# Fitting a minibinder to a putative gamma-glutamylcyclotransferase

How can a small protein grip a surface that is partly oily, partly charged and partly bare backbone? This site on a putative gamma-glutamylcyclotransferase from Rhodospirillales mixes aromatic rings, acidic side chains and loops containing glycine and serine. A binder must cover the nonpolar parts while replacing the hydrogen bonds that polar groups lose when water leaves.

Target sequence: MTDDIQTRSMFFFGTLMDVEMLSAVLGRTPAAAEREAAFLRGMRRVYVANRPYPMLIPQAGGRVEGLLVHGLGDRDIERLGYYEGWEYVPEPVTVRTLAGREVATEMFTASSGVLPDSRDWKLDLWQRKHKPEALPKAVAAMAKLGRF

Starting binder, 69 residues: EDLLEAMRRMKKVQKEVEEAVKKLSKEKKAILFDKQEAISEELMANPEKMSDDALREKVFNALEEVINS

Backbone model:
């Protein structure tokens, strides 16, 4: 009777804030209405040591801007988990939209073996320096899943 | 589908060692991370060639090696 499609949201603070990257991983482009700017307090976004991608570390008074994406189904979540790899797991988090609305959601959080660098990670720099290589790699990695 | 399952297998073993990893020094965490990454790459390249027992053995041996270093 009911076509219950349960959906989830995720907060993205790193490379998947880039919509081309996110679309490659999901195998679809989330509608603009499903994406909104949000931020997370009490954190700082830094490089993972010896890697071009970021992680979050606690920082009193810190603020991390990101992308809150709604309408994620089970297939989306499976693809995200595959892309994020063995060292990241989804964890609950509360973020705030620019309108001030608090949203209970999830984000992929680095496991304890992932070490931070001291440098702040910036999306625009990553997009200029690393995305040209990273995007084709993501497309190729996701293509290995075949029809999924 | 084999690759999705392979990733799930790697994540499961990662969870099994997480508490021990938390206790490692920063230097030992870095060494183990590189070893785990190499194991994951081997698994993903040919999932059928690495059994669950073999995967667990590789990860636990890497952990033990780092602990005793």
């Amino acid at each position: 009777m009911t076509d219950d499609i349960q959906t989830r949201s995720m907060f993205f603070f790193g490379t998947l804030m880039d919509v081309e990257m996110l679309s490659a991983v999901l195998g679809r482009t989330p509608a603009a209405a499903e994406r909104e700017a949000a931020f997370l307090r009490g954190m700082r976004r830094v490089y993972v040591a010896n890697r071009p991608y970021p992680m979050l570390i606690p920082q009193a008074g810190g603020r991390v801007e990101g992308l809150l994406v709604h309408g994620l189904g089970d297939r989306d979540i499976e693809r995200l988990g595959y892309y994020e790899g063995w060292e990241y797991v989804p964890e609950p988090v509360t973020v705030r939209t620019l309108a001030g609305r608090e949203v209970a959601t999830e984000m992929f959080t680095a496991s304890s073996g992932v070490l931070p660098d001291s440098r702040d990670w910036k999306l625009d720099l990553w997009q200029r320096k690393h995305k040209p290589e990273a995007l084709p790699k993501a497309v190729a990695a996701m293509a290995k899943l075949g029809r999924f | 589908e084999d690759l999705l399952e392979a990733m799930r297998r790697m994540k499961k073993v990662q969870k099994e060692v997480e508490e021990a990893v938390k206790k490692l020094s920063k230097e030992k965490k870095a060494i183990l991370f590189d070893k785990q990454e190499a194991i994951s790459e081997e698994l993903m390249a040919n999932p059928e060639k690495m059994s669950d027992d073999a995967l667990r053995e590789k990860v636990f041996n890497a952990l033990e090696e780092v602990i005793n270093s």

All structures and effects on binding here come from computation, not experiment.

The binder's first helix runs from the target's Y82 and L145, past W86, to S112. Its second helix also touches W86 and reaches L115. Every substitution is in the binder, and each mutant is compared with the running best, initially the starting design.

## M10->F

What impact does M10->F have on binding strength? Predicted strength decreases.

Like methionine, phenylalanine rests on the target's W86. However, binder M7 leaves target Y82, and binder K11 and E18 lose hydrogen bonds to the backbone of target Y88 and S112, respectively. The rigid ring may shift the first helix.

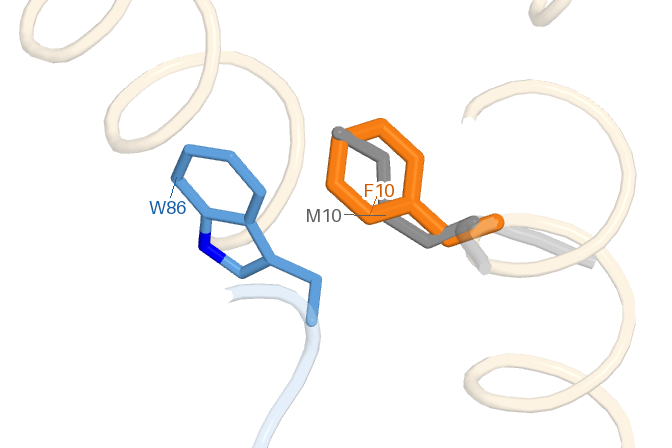
M10->F beside target W86, with the old side chain gray, the new one orange and target residues blue. Only one of the repeated predictions is pictured each time, with dashes for its possible hydrogen bonds; a bond that most other predictions lack is treated as absent in the text.

## E18->K

Does E18->K improve or worsen binding? It is predicted to worsen it.

The glutamate, on the first helix, hydrogen-bonds to the backbone and side chain of target S112. Lysine instead forms a salt bridge with target E91, and binder K29 loses target L115. The new charge pair apparently cannot replace the hold on the serine.

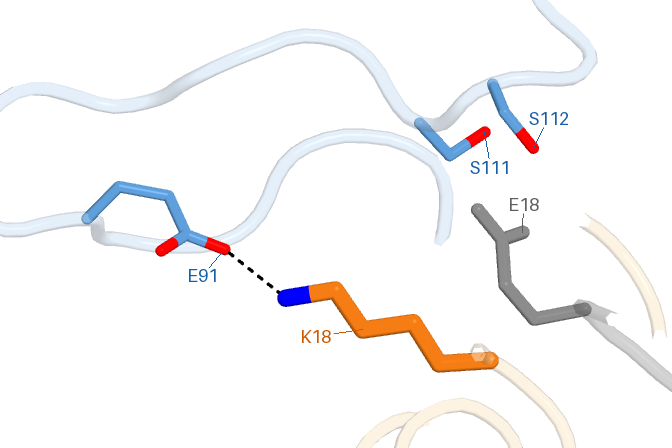
E18->K with target E91, S111 and S112.

## M10->W

Would swapping the running best for M10->W improve the design? No, the prediction is a large setback.

Methionine lies against target W86, but with tryptophan no reliable bound arrangement emerges. Excess bulk is a plausible cause, though there are no contacts to confirm it.

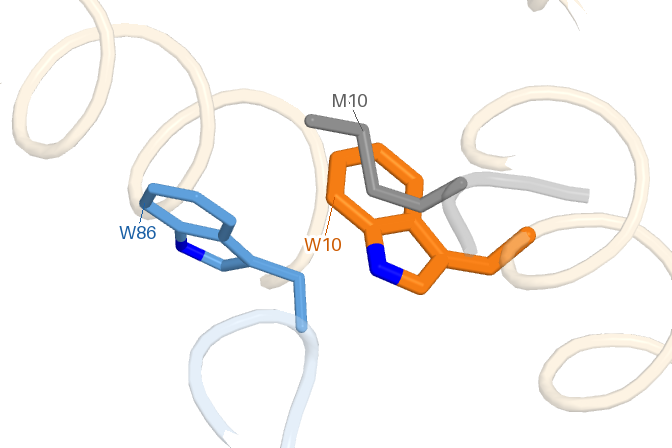
M10->W near target W86.

## R8->N

What does R8->N do to affinity? It leaves predicted affinity about the same.

Arginine on the first helix forms a salt bridge with target E78, while the shorter, neutral asparagine makes no lasting contact. The bridge seems to add little, perhaps because water serves both charges nearly as well. R8 stays.

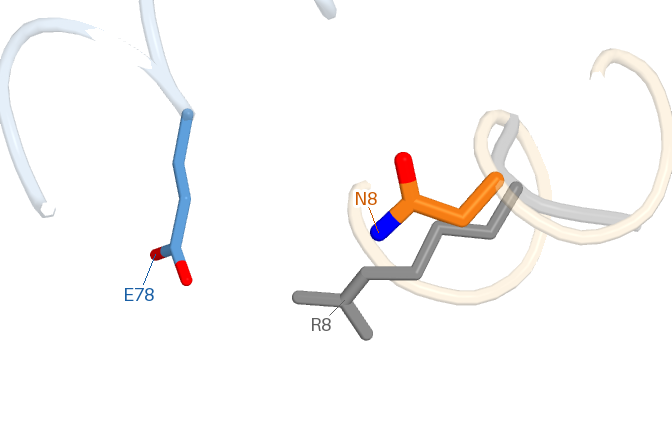
R8->N with target E78.

## L4->F

How does L4->F affect binding strength? Computed strength falls sharply.

Leucine, near the start of the first helix, nestles against target Y82, L145 and F148. Phenylalanine keeps Y82 and L145 but trades F148 for E78 and R79. Although binder L3 gains target L145, the ring seems too big for this nonpolar patch and spills toward charged residues.

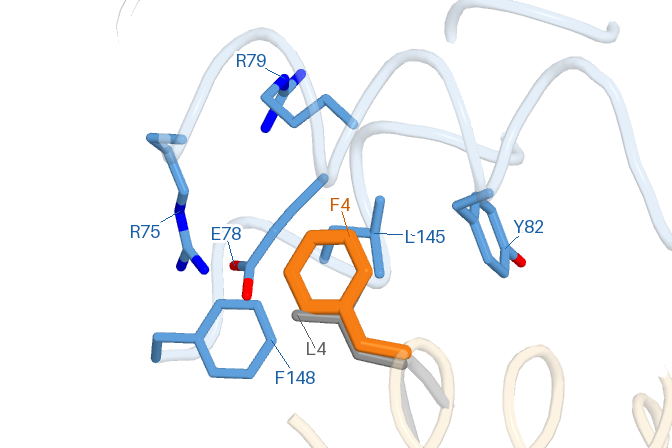
L4->F among target R75, E78, R79, Y82, L145 and F148.

## K11->R and E18->D

Do K11->R and E18->D together help or hurt binding? They help in the prediction, and this mutant becomes the running best.

Arginine retains lysine's hydrogen bonds to the backbone of target G81, G85 and Y88, while giving up contact with W86. Its broad guanidinium group is well suited to backbone carbonyls. Aspartate keeps glutamate's hydrogen bonds to target S112 with a shorter reach. Binder K15 now meets target V89, and binder V21 meets S112, suggesting a closer fit. Neither substitution can be credited alone.

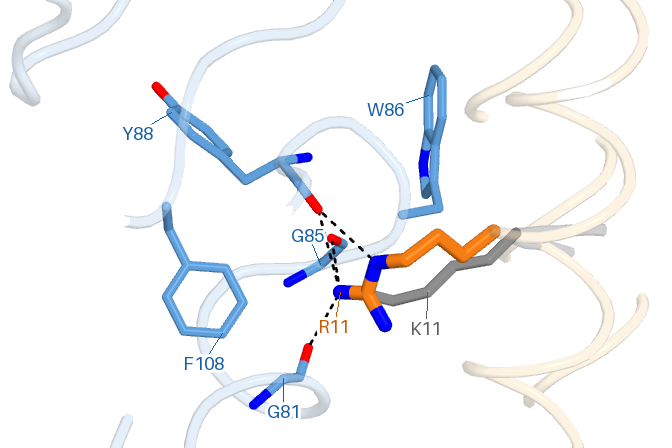
K11->R with target G81, G85, W86, Y88 and F108.

## K26->E and Q36->L

Would adopting K26->E and Q36->L be an improvement? No, it is a modelled setback.

Both sit on the second helix and keep their partners, target L115 for position 26 and W86 for position 36. Binder Q14 loses a hydrogen bond it makes to target S111 in the running best. These contacts do not reveal whether the reversed charge or the oilier side chain is responsible.

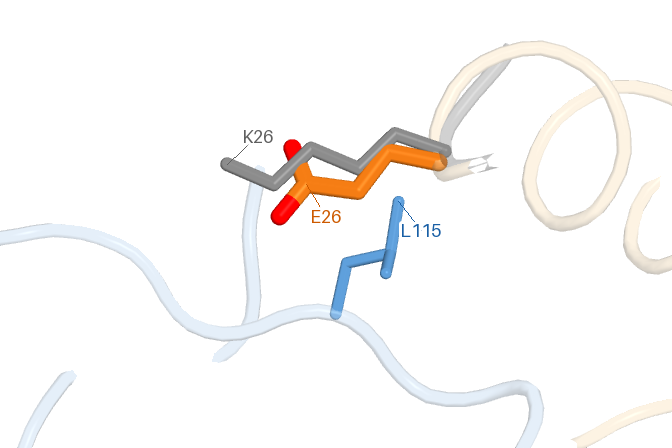
K26->E beside target L115.

## Q14->E

What happens to affinity with Q14->E? Predicted affinity drops steeply.

Glutamate, midway along the first helix, preserves glutamine's contact with target W86 and its hydrogen bond to S111. Some contacts appear elsewhere, but binder K15 and V21 disengage, and D18 loses the backbone of target S112. A negative charge close to binder D18 and target E87 may be costly.

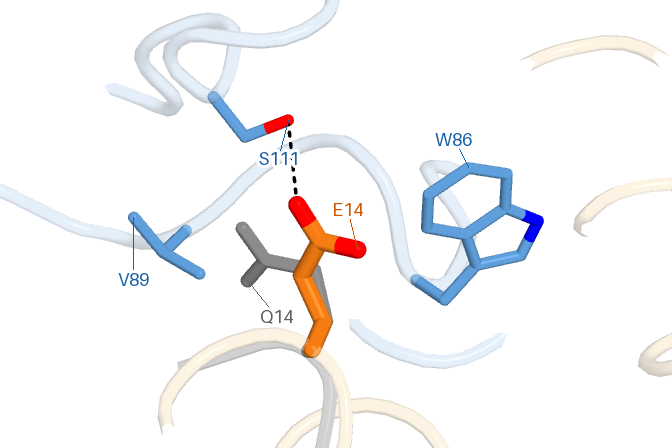
Q14->E with target W86, V89 and S111.

## L3->A

What is the effect of L3->A on binding strength? Strength is expected to decrease.

Leucine covers target K144 and L145, whereas alanine touches only Y82. Binder D34 gains a salt bridge with target R51, but Q14 loses its hydrogen bond to target S111 and K15 leaves target V89. A methyl group probably offers too little surface to hold this end of the helix.

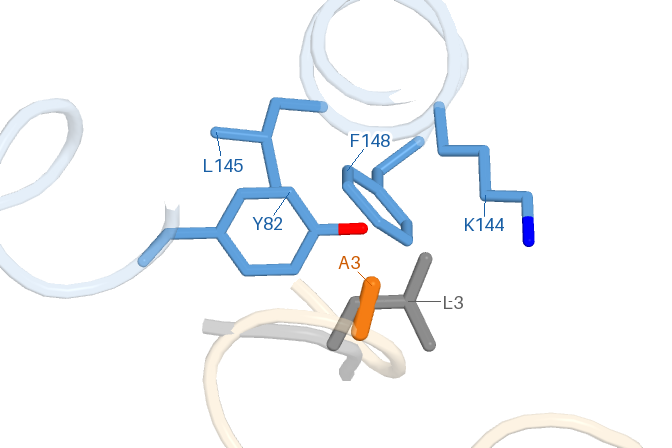
L3->A among target Y82, K144, L145 and F148.

## R11->H

Does R11->H strengthen or weaken binding? It is predicted to weaken it.

Histidine lies against target G81, G85 and W86 and still hydrogen-bonds to the backbone of G85 and Y88. It misses arginine's bond to G81, and binder K15 loses target V89. A short, mostly neutral ring seems less able to span these backbone groups.

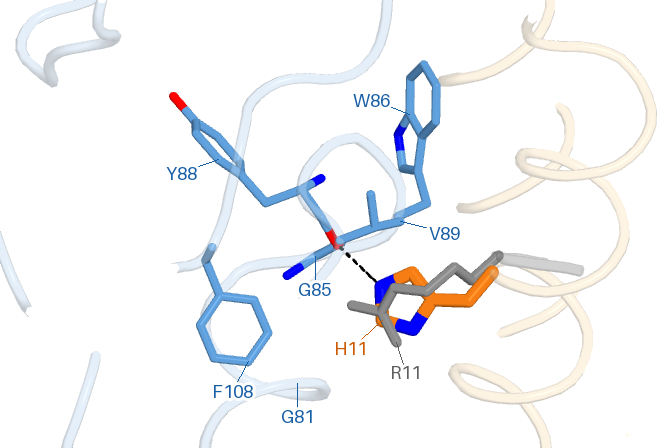
R11->H with target G81, G85, W86, Y88, V89 and F108.

## M10->K

Would M10->K improve on the running best? No, it brings a large predicted setback.

Methionine's contact with target W86 gives way to a complex that cannot be modelled with confidence. Lysine is similarly flexible, but its charge may be unwelcome here. Together with the aromatic mutants, this suggests that both slenderness and nonpolar character matter.

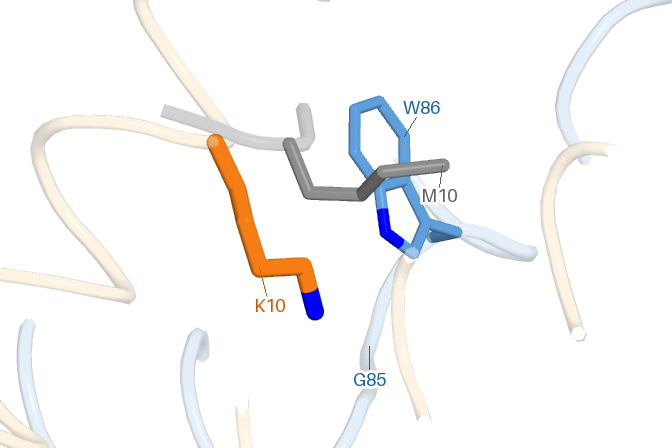
M10->K near target G85 and W86.

## D18->T

What does D18->T do to affinity? It greatly lowers computed affinity.

Aspartate accepts hydrogen bonds from the backbone and side chain of target S112, which threonine only grazes. Binder M7, K15 and V21 also lose contacts, despite gains elsewhere. A hydroxyl on a short, branched side chain appears a poor stand-in for a carboxylate.

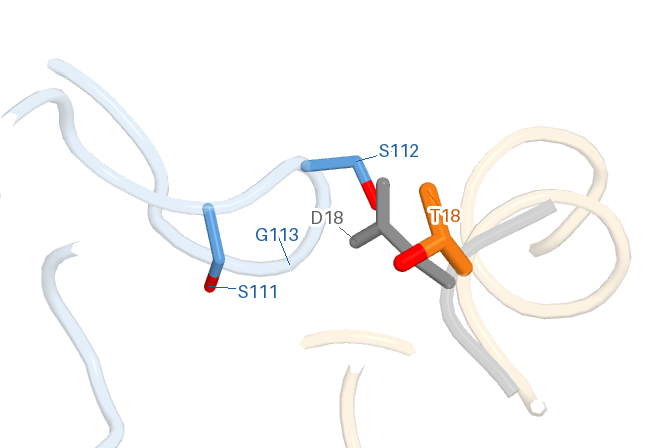
D18->T with target S111, S112 and G113.

## L4->F and R11->K

What impact do L4->F and R11->K have on binding strength? Predicted strength goes down.

Phenylalanine keeps leucine's current partners, target E78, Y82 and L145, and adds R79. Lysine retains arginine's backbone hydrogen bonds but leans on target W86 instead of G81. Since L4->F fares poorly alone, it is the natural suspect, and lysine's share remains unresolved.

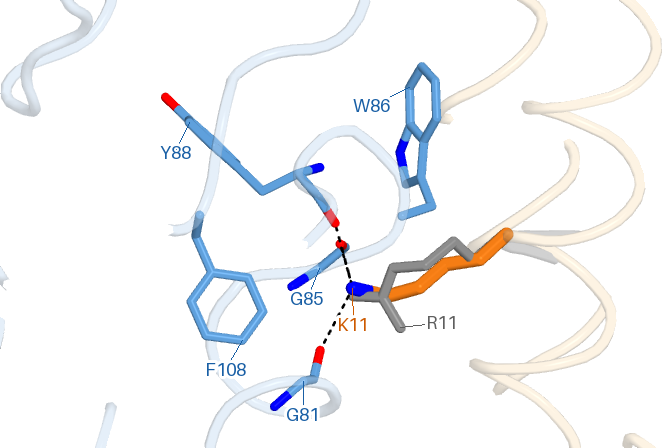
R11->K with target G81, G85, W86, Y88 and F108.

## M10->W with R11 and D18 present

Does M10->W improve or worsen binding in this background? It greatly worsens predicted binding.

Again, replacing the methionine that touches target W86 leaves no dependable model of the complex. R11 and D18 do not appear to make room for the larger ring.

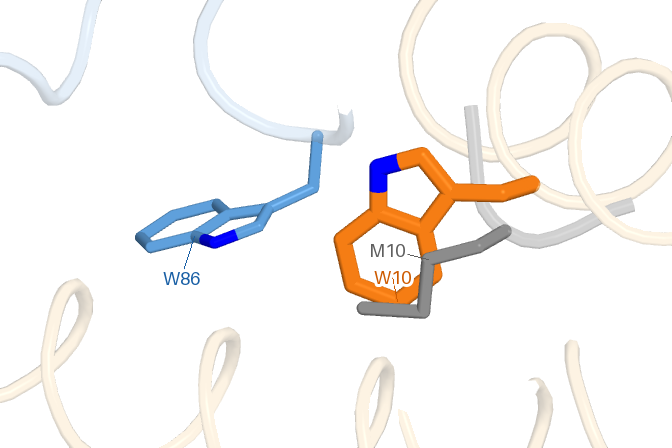
M10->W beside target W86.

## E1->N

Would switching to E1->N be a step forward? Yes, it is a predicted improvement and becomes the running best.

At the binder's N-terminus, glutamate only brushes target L145. Asparagine settles against that residue and hydrogen-bonds to its backbone. An amide can donate a hydrogen bond where a carboxylate cannot, which may help secure this end.

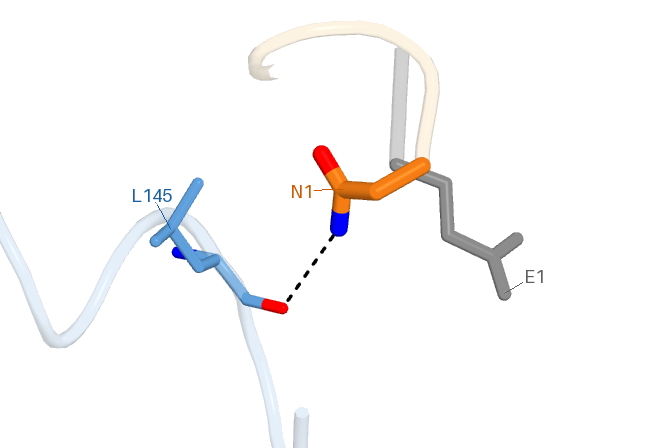
E1->N with target L145.

## L4->V

How does L4->V change affinity? It raises modelled affinity, giving a new running best.

Leucine now touches target E78, Y82, L145 and F148. Valine keeps all but Y82, and farther along the helix binder K22 gains contact with target S112. Given the phenylalanine results, a smaller nonpolar side chain may let the helix sit more comfortably.

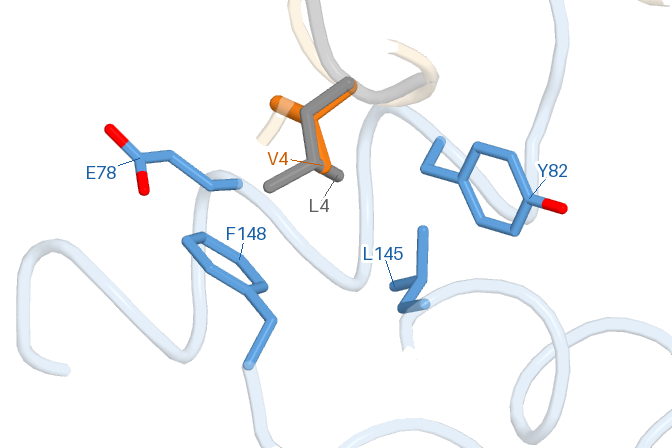
L4->V among target E78, Y82, L145 and F148.

## Q14->R and A30->Q

What do Q14->R and A30->Q do to binding strength? They reduce it in the prediction.

Binder Q14 rests on target W86 and S111. Arginine keeps W86 and hydrogen-bonds to S111 and S112. However, binder D18 exchanges its bond to the S112 backbone for one through its own backbone, and K15 and V21 lose their contacts. Position 30, on the second helix, only skims target L115 either way. Arginine may crowd the serine loop, but the pair cannot be separated.

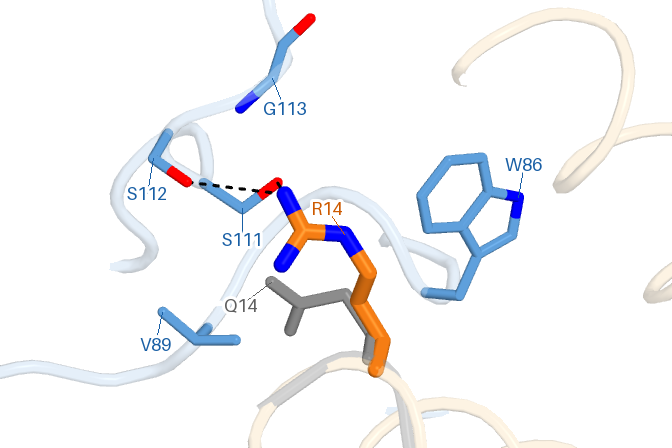
Q14->R with target W86, V89, S111, S112 and G113.

## K22->R

Does K22->R improve or worsen binding to the target? Neither; the prediction looks neutral.

Both long, positive side chains lie against target S112 from the end of the first helix. Arginine finds no additional partner, and K22 stays.

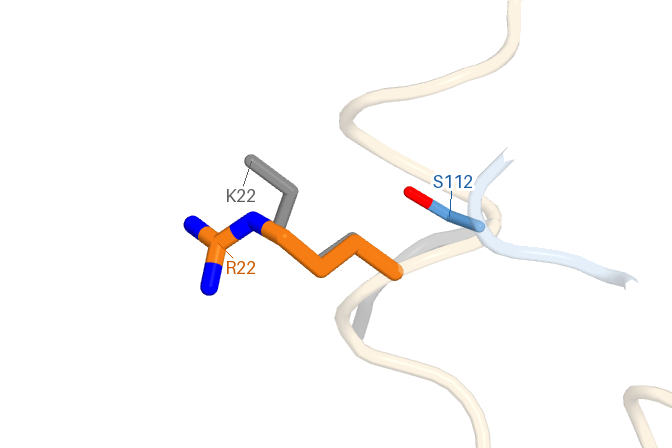
K22->R beside target S112.

## D18->Q and M44->K

Would taking D18->Q and M44->K improve the running best? No, the computed setback is large.

Glutamine loses aspartate's hydrogen bonds to target S112, bonding to it only through the binder's backbone. On the second helix, methionine rests on target Y82, which lysine scarcely reaches. Binder V4 also loses target L145, and K15 and V21 disengage. Either substitution could contribute, although the trouble at position 18 echoes the threonine mutant.

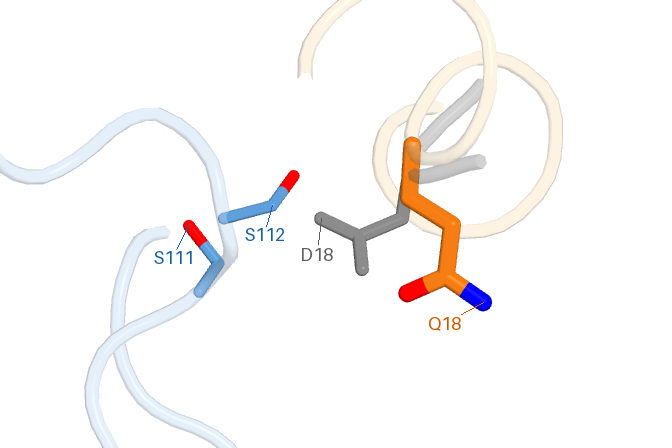
D18->Q with target S111 and S112.

## What this target wants

The best design carries E1->N, L4->V, K11->R and E18->D. It is predicted to bind far better than the start, with a confidently modelled interface.

Final sequence: NDLVEAMRRMRKVQKEVDEAVKKLSKEKKAILFDKQEAISEELMANPEKMSDDALREKVFNALEEVINS

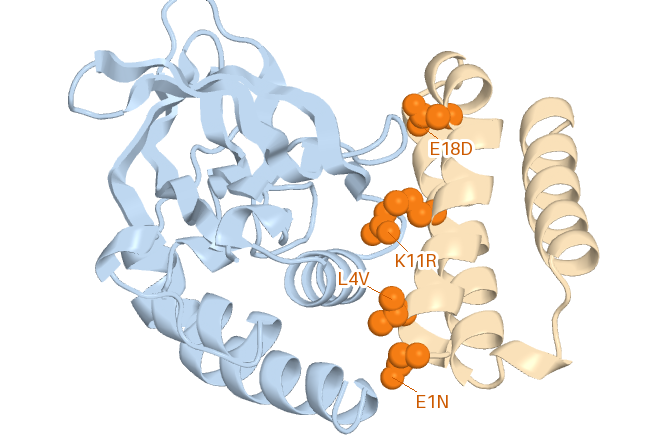
The final complex, with the target pale blue, the binder pale orange and side chains that differ from the start as orange spheres.

The predictions favor a first helix held at both ends and in the middle. Near target L145, they favor an amide at binder position 1, a full-sized leucine at 3 and a compact valine at 4. Around target W86, they favor slim, nonpolar methionine at 10 and neutral glutamine at 14, with M7, F33 and Q36 adding contact. Position 11 suits a long, positive donor that reaches the backbone of target G81, G85 and Y88, and position 18 suits a carboxylate for target S112. Arginine and aspartate are the preferred pair, though they are introduced together.

The changes to avoid are aromatic bulk at 4 or 10, lysine at 10, alanine at 3, histidine at 11, a negative charge at 14 and loss of the acid at 18. Positions 8 and 22 tolerate the substitutions tried. Across these predictions, good fit and hydrogen bonds to the target's backbone appear to matter more than salt bridges.